Engineer: The target is the winged helix-turn-helix DNA-binding domain protein of the HrcA repressor type from a Gammaproteobacteria bacterium: MTAATEIQLSDRAETLLQELVRRYISDGEPVGSRTLSRESGLELSAATIRNVMADLEDLGLIRSPHTSSGRVPTQLGYRVFVDTMLKVKPLDAASVDEINSGLASARDPES

The starting binder is a nanobody: EVQLVESGGGVVQPGGSLRLSCVASRITDGLLFNAWYRQTPGNQRDWLATIFFDDLIFYADSVKGRFTVSRDNAKNTVYLQMNSLRPEDTALYYCRDLIEQYWGQGTLVTVSS

Where is the site?

Analyst: It spans the target's helical residues Tyr24 to Ser26, Gln75, Tyr78, Arg79, Phe81, Val82, Met85 and Leu86, plus Gly28, Arg63 and Thr74 in loops. Nanobody numbering is sequential. All structures and binding effects here are computed, not measured.

Engineer: Each round makes replacements in the working design, the best binder so far. Phe52→Tyr and Tyr59→Phe, in CDR2, would impair recognition. True?

Analyst: True, the prediction is poorer. Neither the start nor this variant has a reliable pose, so moving these hydroxyls has no structural explanation.

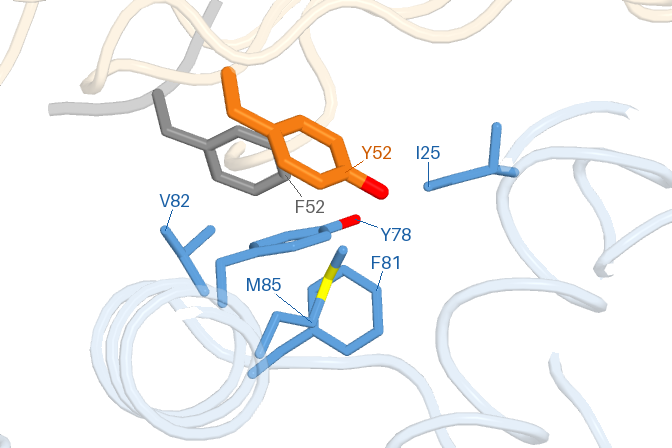
Phe52→Tyr with target Ile25, Tyr78 and Phe81, the old side chain gray, the new one orange and target residues blue. Throughout, dashed lines are the polar contacts of just the one model drawn; the text follows the consensus of the predictions, so the two can differ.

Engineer: What's the likely effect of Thr50→Glu and Leu56→Met, also in CDR2?

Analyst: Likely a loss in binding. With an added charge and a more flexible chain, the pose remains uncertain.

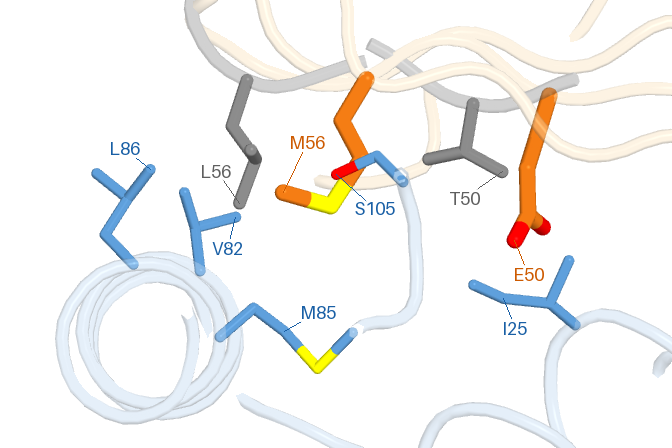
Leu56→Met and Thr50→Glu with target Ile25, Val82 and Met85.

Engineer: After Phe53→Tyr in CDR2 and Leu98→Trp in CDR3, does it bind more or less avidly?

Analyst: Less avidly, the model suggests. Both side chains grow, but no dependable contacts emerge.

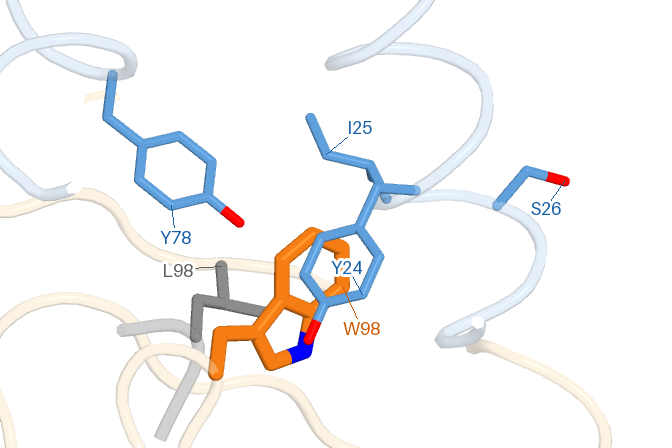
Leu98→Trp with target Tyr24, Ile25 and Tyr78.

Engineer: Phe53→Ser and Phe58→Leu remove two CDR2 rings. That would impair recognition. True?

Analyst: True, as predicted, though the placement is too uncertain to say why.

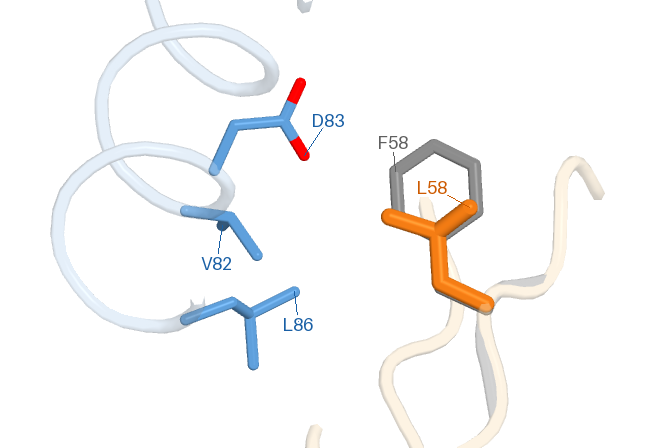
Phe58→Leu with target Val82, Asp83 and Leu86, the old binder overlaid on the new pose.

Engineer: What about Asp29→Tyr, Thr50→Tyr and Ile99→Leu, one in each CDR?

Analyst: A predicted loss. The binder is still unsettled, and the three effects cannot be separated.

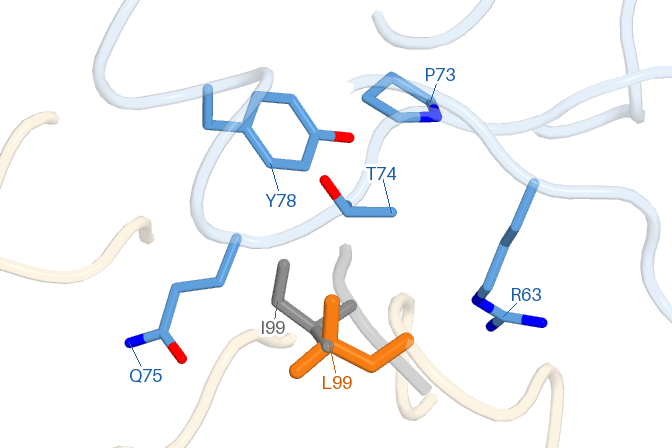
Ile99→Leu with target Arg63, Gln75 and Tyr78.

Engineer: With Phe52→Tyr and Leu98→Phe, is binding more or less avid?

Analyst: Less avid, in the prediction. The extra aromatic bulk brings no trustworthy pose.

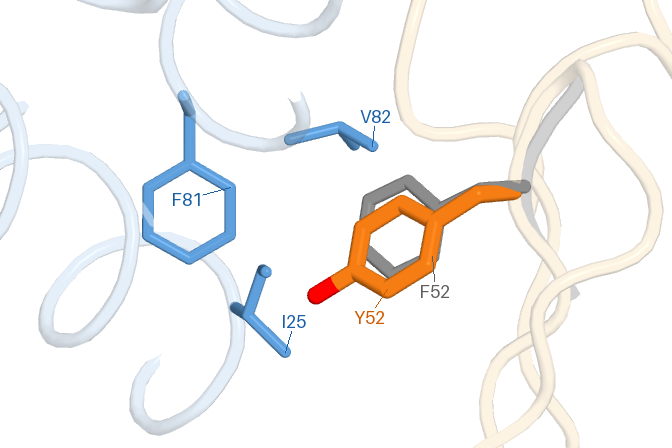
Phe52→Tyr with target Ile25, Phe81 and Val82, the old binder overlaid on the new pose.

Engineer: Phe52→Tyr with Tyr59→Gln would impair recognition. True?

Analyst: True, by the model, again without a clear pose. Tyr52 appears in three poorer variants but never alone, so its share is unknown. The working design remains the start.

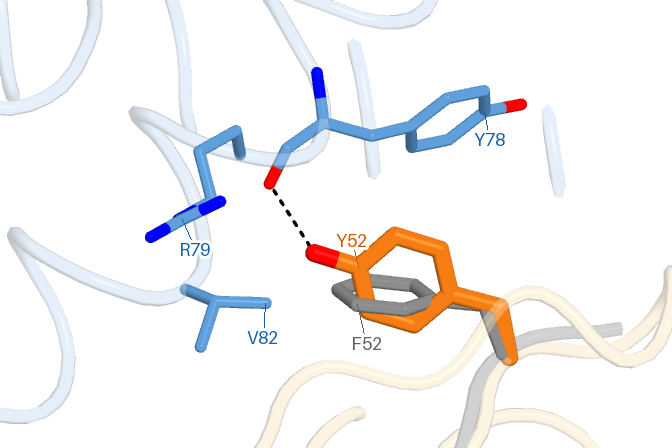
Phe52→Tyr with target Tyr78, Arg79 and Val82, the old binder overlaid on the new pose.

Engineer: What's the likely effect of Ile99→Leu and Gln101→Gly in CDR3?

Analyst: Likely a gain, and both carry forward. A pose emerges, with Leu99 resting against the target's Gln75 and Tyr78, and Gly101 grazing its Tyr24. Leucine may fit that surface while glycine frees the loop. Leu99 also appears in an earlier, poorer variant, so it is no guarantee by itself.

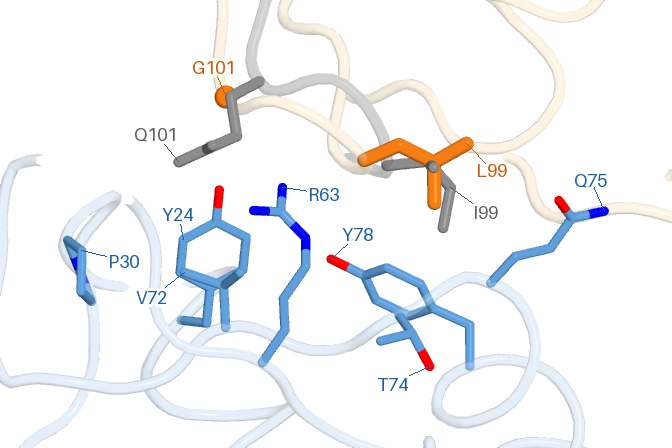
Ile99→Leu and Gln101→Gly with target Tyr24, Gln75 and Tyr78.

Engineer: CDR3's Arg96 lies against target Tyr24 and Gly28, hydrogen-bonding to both backbones and the tyrosine side chain. Leu99 has the contacts just described. More or less avid after Arg96→Tyr and Leu99→Tyr?

Analyst: Less avid, the model says, and the pose becomes unreliable. Tyrosine probably cannot reproduce arginine's several hydrogen bonds, and a ring at 99 may crowd the interface.

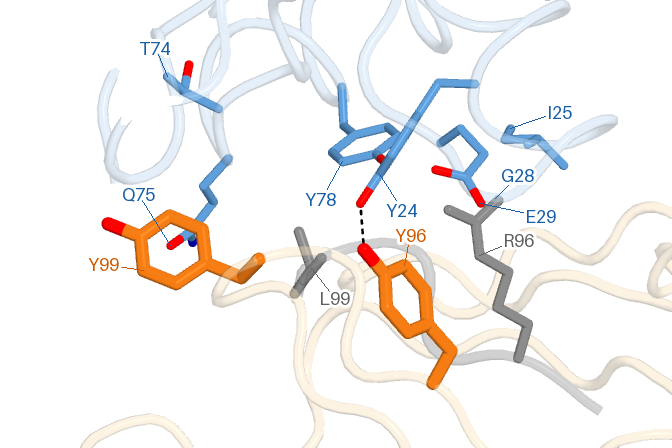
Arg96→Tyr and Leu99→Tyr with target Tyr24, Gly28 and Tyr78.

Engineer: CDR1's Leu32 has no steady contact, Asp54 forms a salt bridge with target Arg79, and Phe58 leans on the target's Ile99 and Leu103. Leu32→Asp, Asp54→Ser and Phe58→Leu would impair recognition. True?

Analyst: Not true; recognition is predicted to improve, and all three join the working design. The pose shifts: Asp32 brushes target Arg79, Ser54 brushes Val82, and Leu58 keeps the same partners. The salt bridge goes, as does binder Phe52's packing on target Tyr78, so the contacts do not explain the gain.

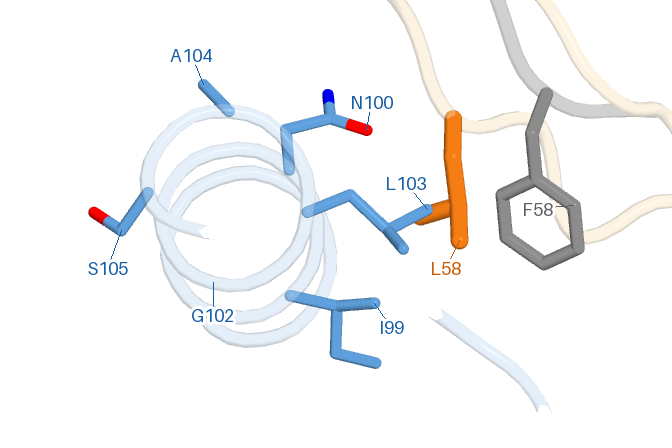
Phe58→Leu with target Ile99, Asn100 and Leu103.

Engineer: Tyr59 makes a backbone hydrogen bond to target Asn100. Leu98 makes one to target Tyr78 and nestles against Ile25 and Tyr78. What would Tyr59→Phe and Leu98→Tyr do?

Analyst: Likely cause a large loss in binding, with no credible pose left. Every aromatic tried at 98 comes in a poorer variant, suggesting limited room, although none is tested alone.

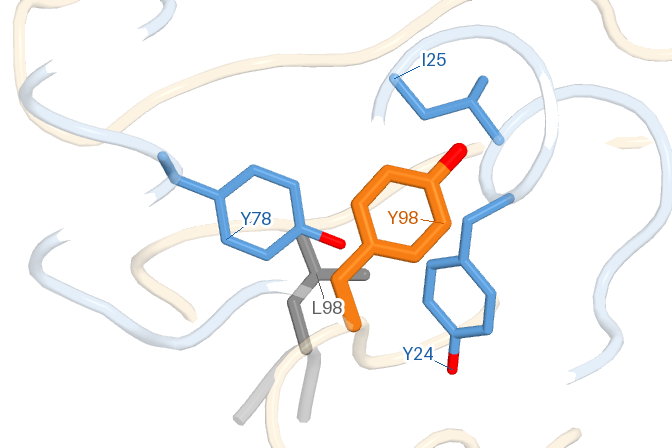
Leu98→Tyr with target Tyr24, Ile25 and Tyr78.

Engineer: CDR1's Phe33 sits against target Gln75 and Tyr78, and Arg96 still holds target Tyr24 and Gly28. After Phe33→His and Arg96→Ser, is binding more or less avid?

Analyst: Less avid, as computed. His33 keeps Tyr78 and hydrogen-bonds to Gln75, but Ser96 has no lasting contact. In the shifted pose, binder Thr50 and Phe52 gain packing while Tyr37, Trp47 and Leu58 lose some. Serine is probably too short to replace the arginine anchor.

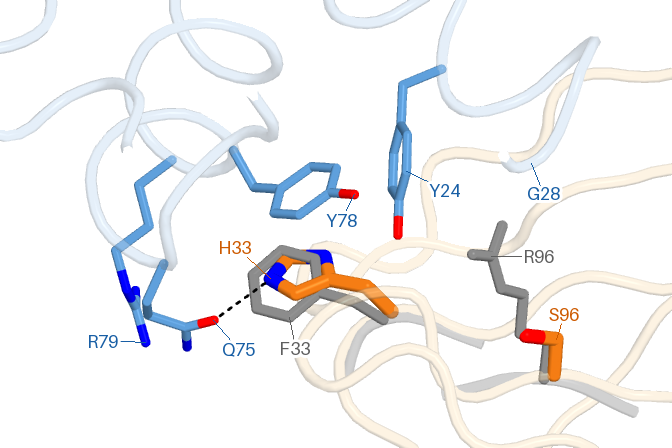
Phe33→His and Arg96→Ser with target Tyr24, Gly28, Gln75 and Tyr78.

Engineer: Phe53 lies against target Arg79 and Val82. Phe53→Asp would impair recognition. True?

Analyst: Not true; predicted recognition improves greatly, and Asp53 is kept. It forms a salt bridge with Arg79, and binder Phe52 regains target Tyr78. This lone replacement earns the credit, probably because a carboxylate complements arginine's positive charge better than a ring does.

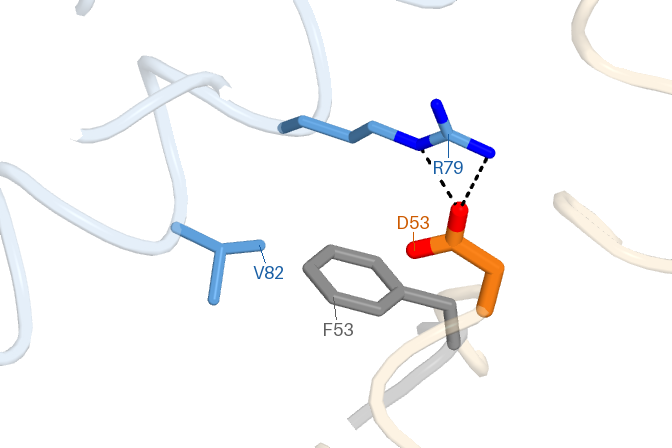
Phe53→Asp with target Arg79 and Val82.

Engineer: Leu56 contacts target Val82, and Ile57 only skims target Asn100. What's the likely effect of Leu56→Tyr and Ile57→Thr?

Analyst: Likely a gain, and both enter the working design. Tyr56 covers target Val82, Met85 and Leu86, while Thr57 has no steady partner. The pose shifts, bringing binder Leu58 onto target Phe81 and costing Arg96 its packing and backbone bond with Tyr24. Wider coverage of the hydrophobic patch plausibly outweighs that loss.

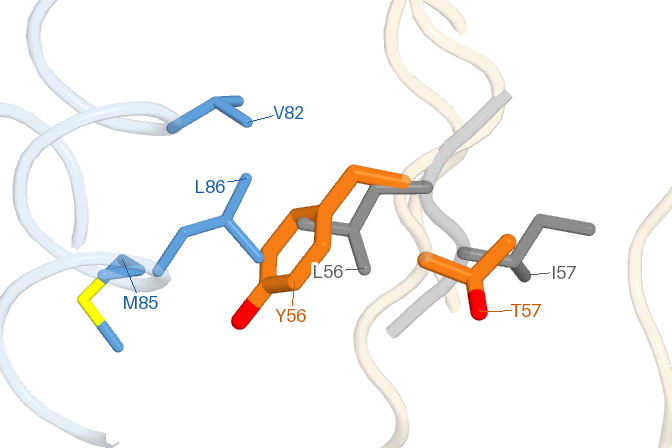
Leu56→Tyr and Ile57→Thr with target Val82, Met85 and Leu86.

Engineer: CDR1's Thr28 makes no stable contact, Asp53 pairs with target Arg79, and Tyr56 covers that patch. More or less avid with Thr28→Ile, Asp53→Glu and Tyr56→Thr?

Analyst: Less avid, the prediction indicates. Ile28 stays unengaged, and Glu53 keeps the salt bridge while adding a hydrogen bond to target Gln75. Thr56 reaches only Val82. The pose moves, with binder Phe52 gaining Ile25 and Leu58 gaining Met85. Reduced coverage at 56 may be the cost, though glutamate's extra length could also matter.

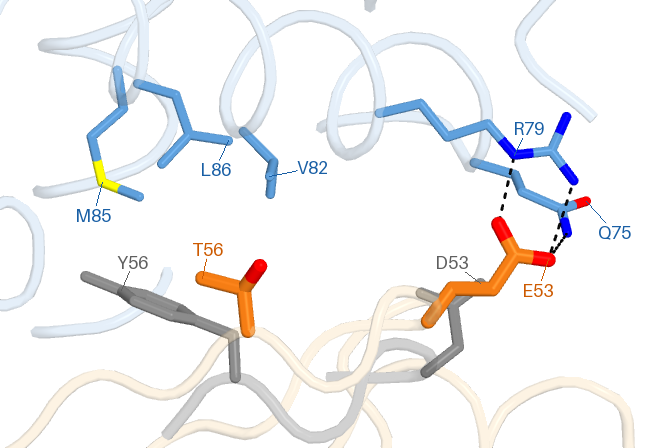
Tyr56→Thr and Asp53→Glu with target Gln75, Arg79, Val82 and Met85.

Engineer: Leu98 still touches target Ile25 and Tyr78. Leu98→Val would impair recognition. True?

Analyst: Not true; predicted recognition stays about steady, and the working design retains leucine. Val98 loses Ile25 but keeps the packing and backbone bond with Tyr78. Neighboring Leu99 gains target Thr74 and loses a backbone bond to Arg63. A smaller aliphatic side chain seems tolerable, perhaps because the Tyr78 contacts survive.

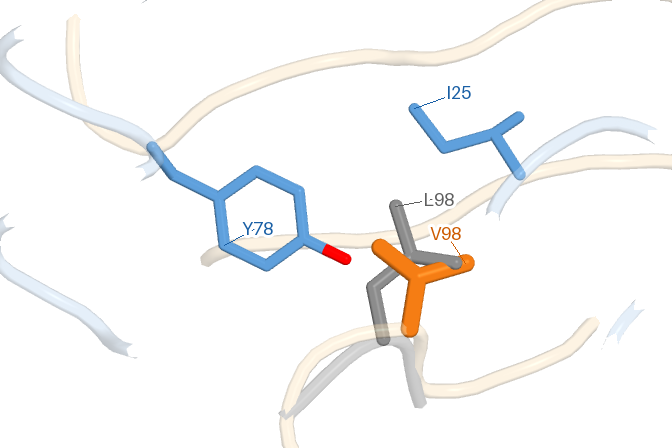
Leu98→Val with target Ile25 and Tyr78.

Engineer: Asp53 bridges to target Arg79, Tyr56 covers the hydrophobic patch, and Leu58 meets target Phe81. What should Asp53→Arg, Tyr56→Arg and Leu58→Val do?

Analyst: A large loss in binding is predicted, and the pose is no longer dependable. Arg53 would presumably repel Arg79, Arg56 would put charge on a greasy surface, and valine has less reach. Their separate costs are unknown.

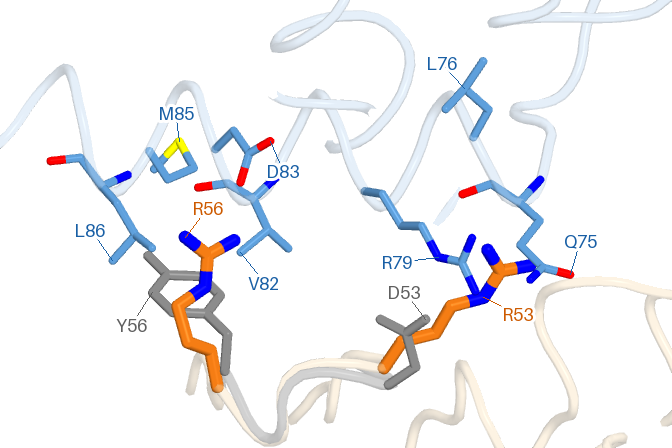
Tyr56→Arg and Asp53→Arg with target Arg79, Val82 and Met85, the variant overlaid on the earlier design's pose.

Engineer: After Asp53→Ser alone, at that salt bridge, is binding more or less avid?

Analyst: Less avid, by prediction. Ser53 hardly reaches target Arg79, and the pose shifts, bringing binder Tyr37 against target Ile25. This suggests that the benefit at 53 depends on charge, beyond simply being small and polar.

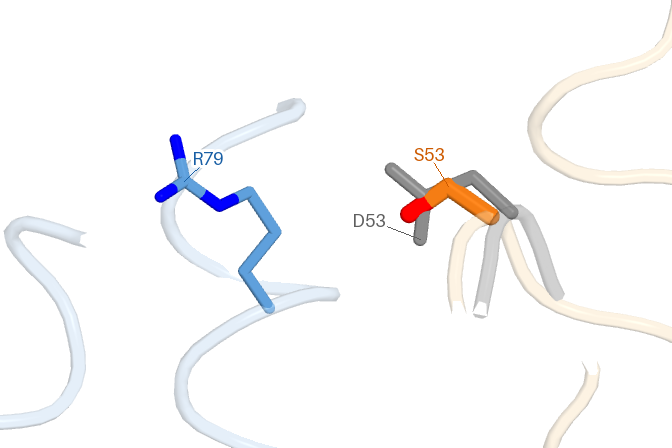
Asp53→Ser with target Arg79.

Engineer: At the same three interface positions as before, Asp53→Asn, Tyr56→Trp and Leu58→Ala would impair recognition. True?

Analyst: True, and severely, according to the model. Neutral Asn53 only brushes target Arg79. Trp56 meets Phe81 and Val82 but misses Met85 and Leu86, and Ala58 has no steady contact. Losing the charge pair and hydrophobic coverage together probably explains the drop.

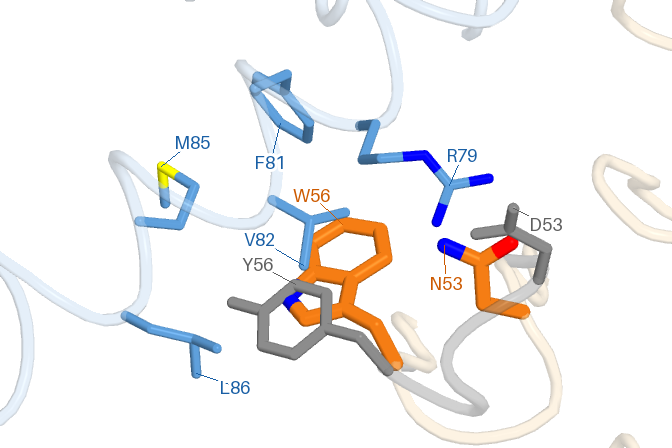
Tyr56→Trp and Asp53→Asn with target Arg79, Phe81, Val82 and Met85.

Engineer: Which design is best overall?

Analyst: The one carrying Leu32→Asp, Phe53→Asp, Asp54→Ser, Leu56→Tyr, Ile57→Thr, Phe58→Leu, Ile99→Leu and Gln101→Gly. Its predicted binding is far better than the start's, and its interface is modelled with confidence: EVQLVESGGGVVQPGGSLRLSCVASRITDGLDFNAWYRQTPGNQRDWLATIFDSDYTLYADSVKGRFTVSRDNAKNTVYLQMNSLRPEDTALYYCRDLLEGYWGQGTLVTVSS

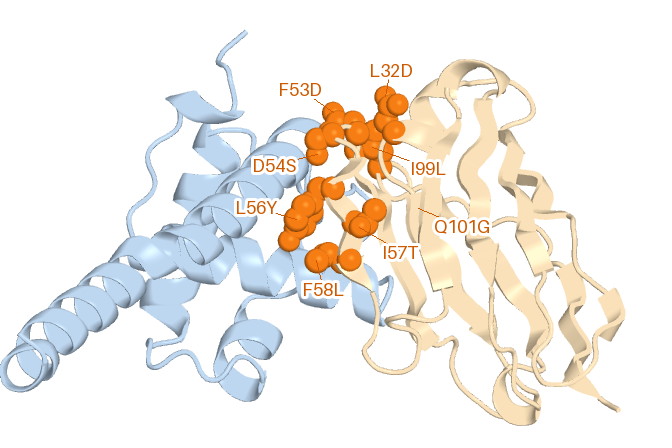
The whole final complex, with the target pale blue, the binder pale orange and side chains that differ from the start as orange spheres.

Engineer: What does this target want from a binder?

Analyst: The predictions favor hydrophobic packing flanked by matched charges. The clearest preference is aspartate at binder position 53, facing target Arg79. Beside it, Tyr56 covers target Val82, Met85 and Leu86, with Leu58 on Phe81. The binder's Phe33, Phe52, Leu98 and Leu99 surround target Tyr78, and 98 accepts leucine or valine.

Binder Arg96 hydrogen-bonds to target Tyr24 and Gly28. Glu100 forms a salt bridge with target Arg63, while framework Trp47 packs against target Ile25 and Tyr37 bonds to its backbone; these three binder positions are never varied.

The predictions disfavor a neutral or positive residue at 53. More tentatively, since the evidence comes from combined replacements, they argue against aromatics at 98 or 99, losing Arg96, shrinking Leu58, or exchanging Tyr56 for a short, charged or bulkier side chain.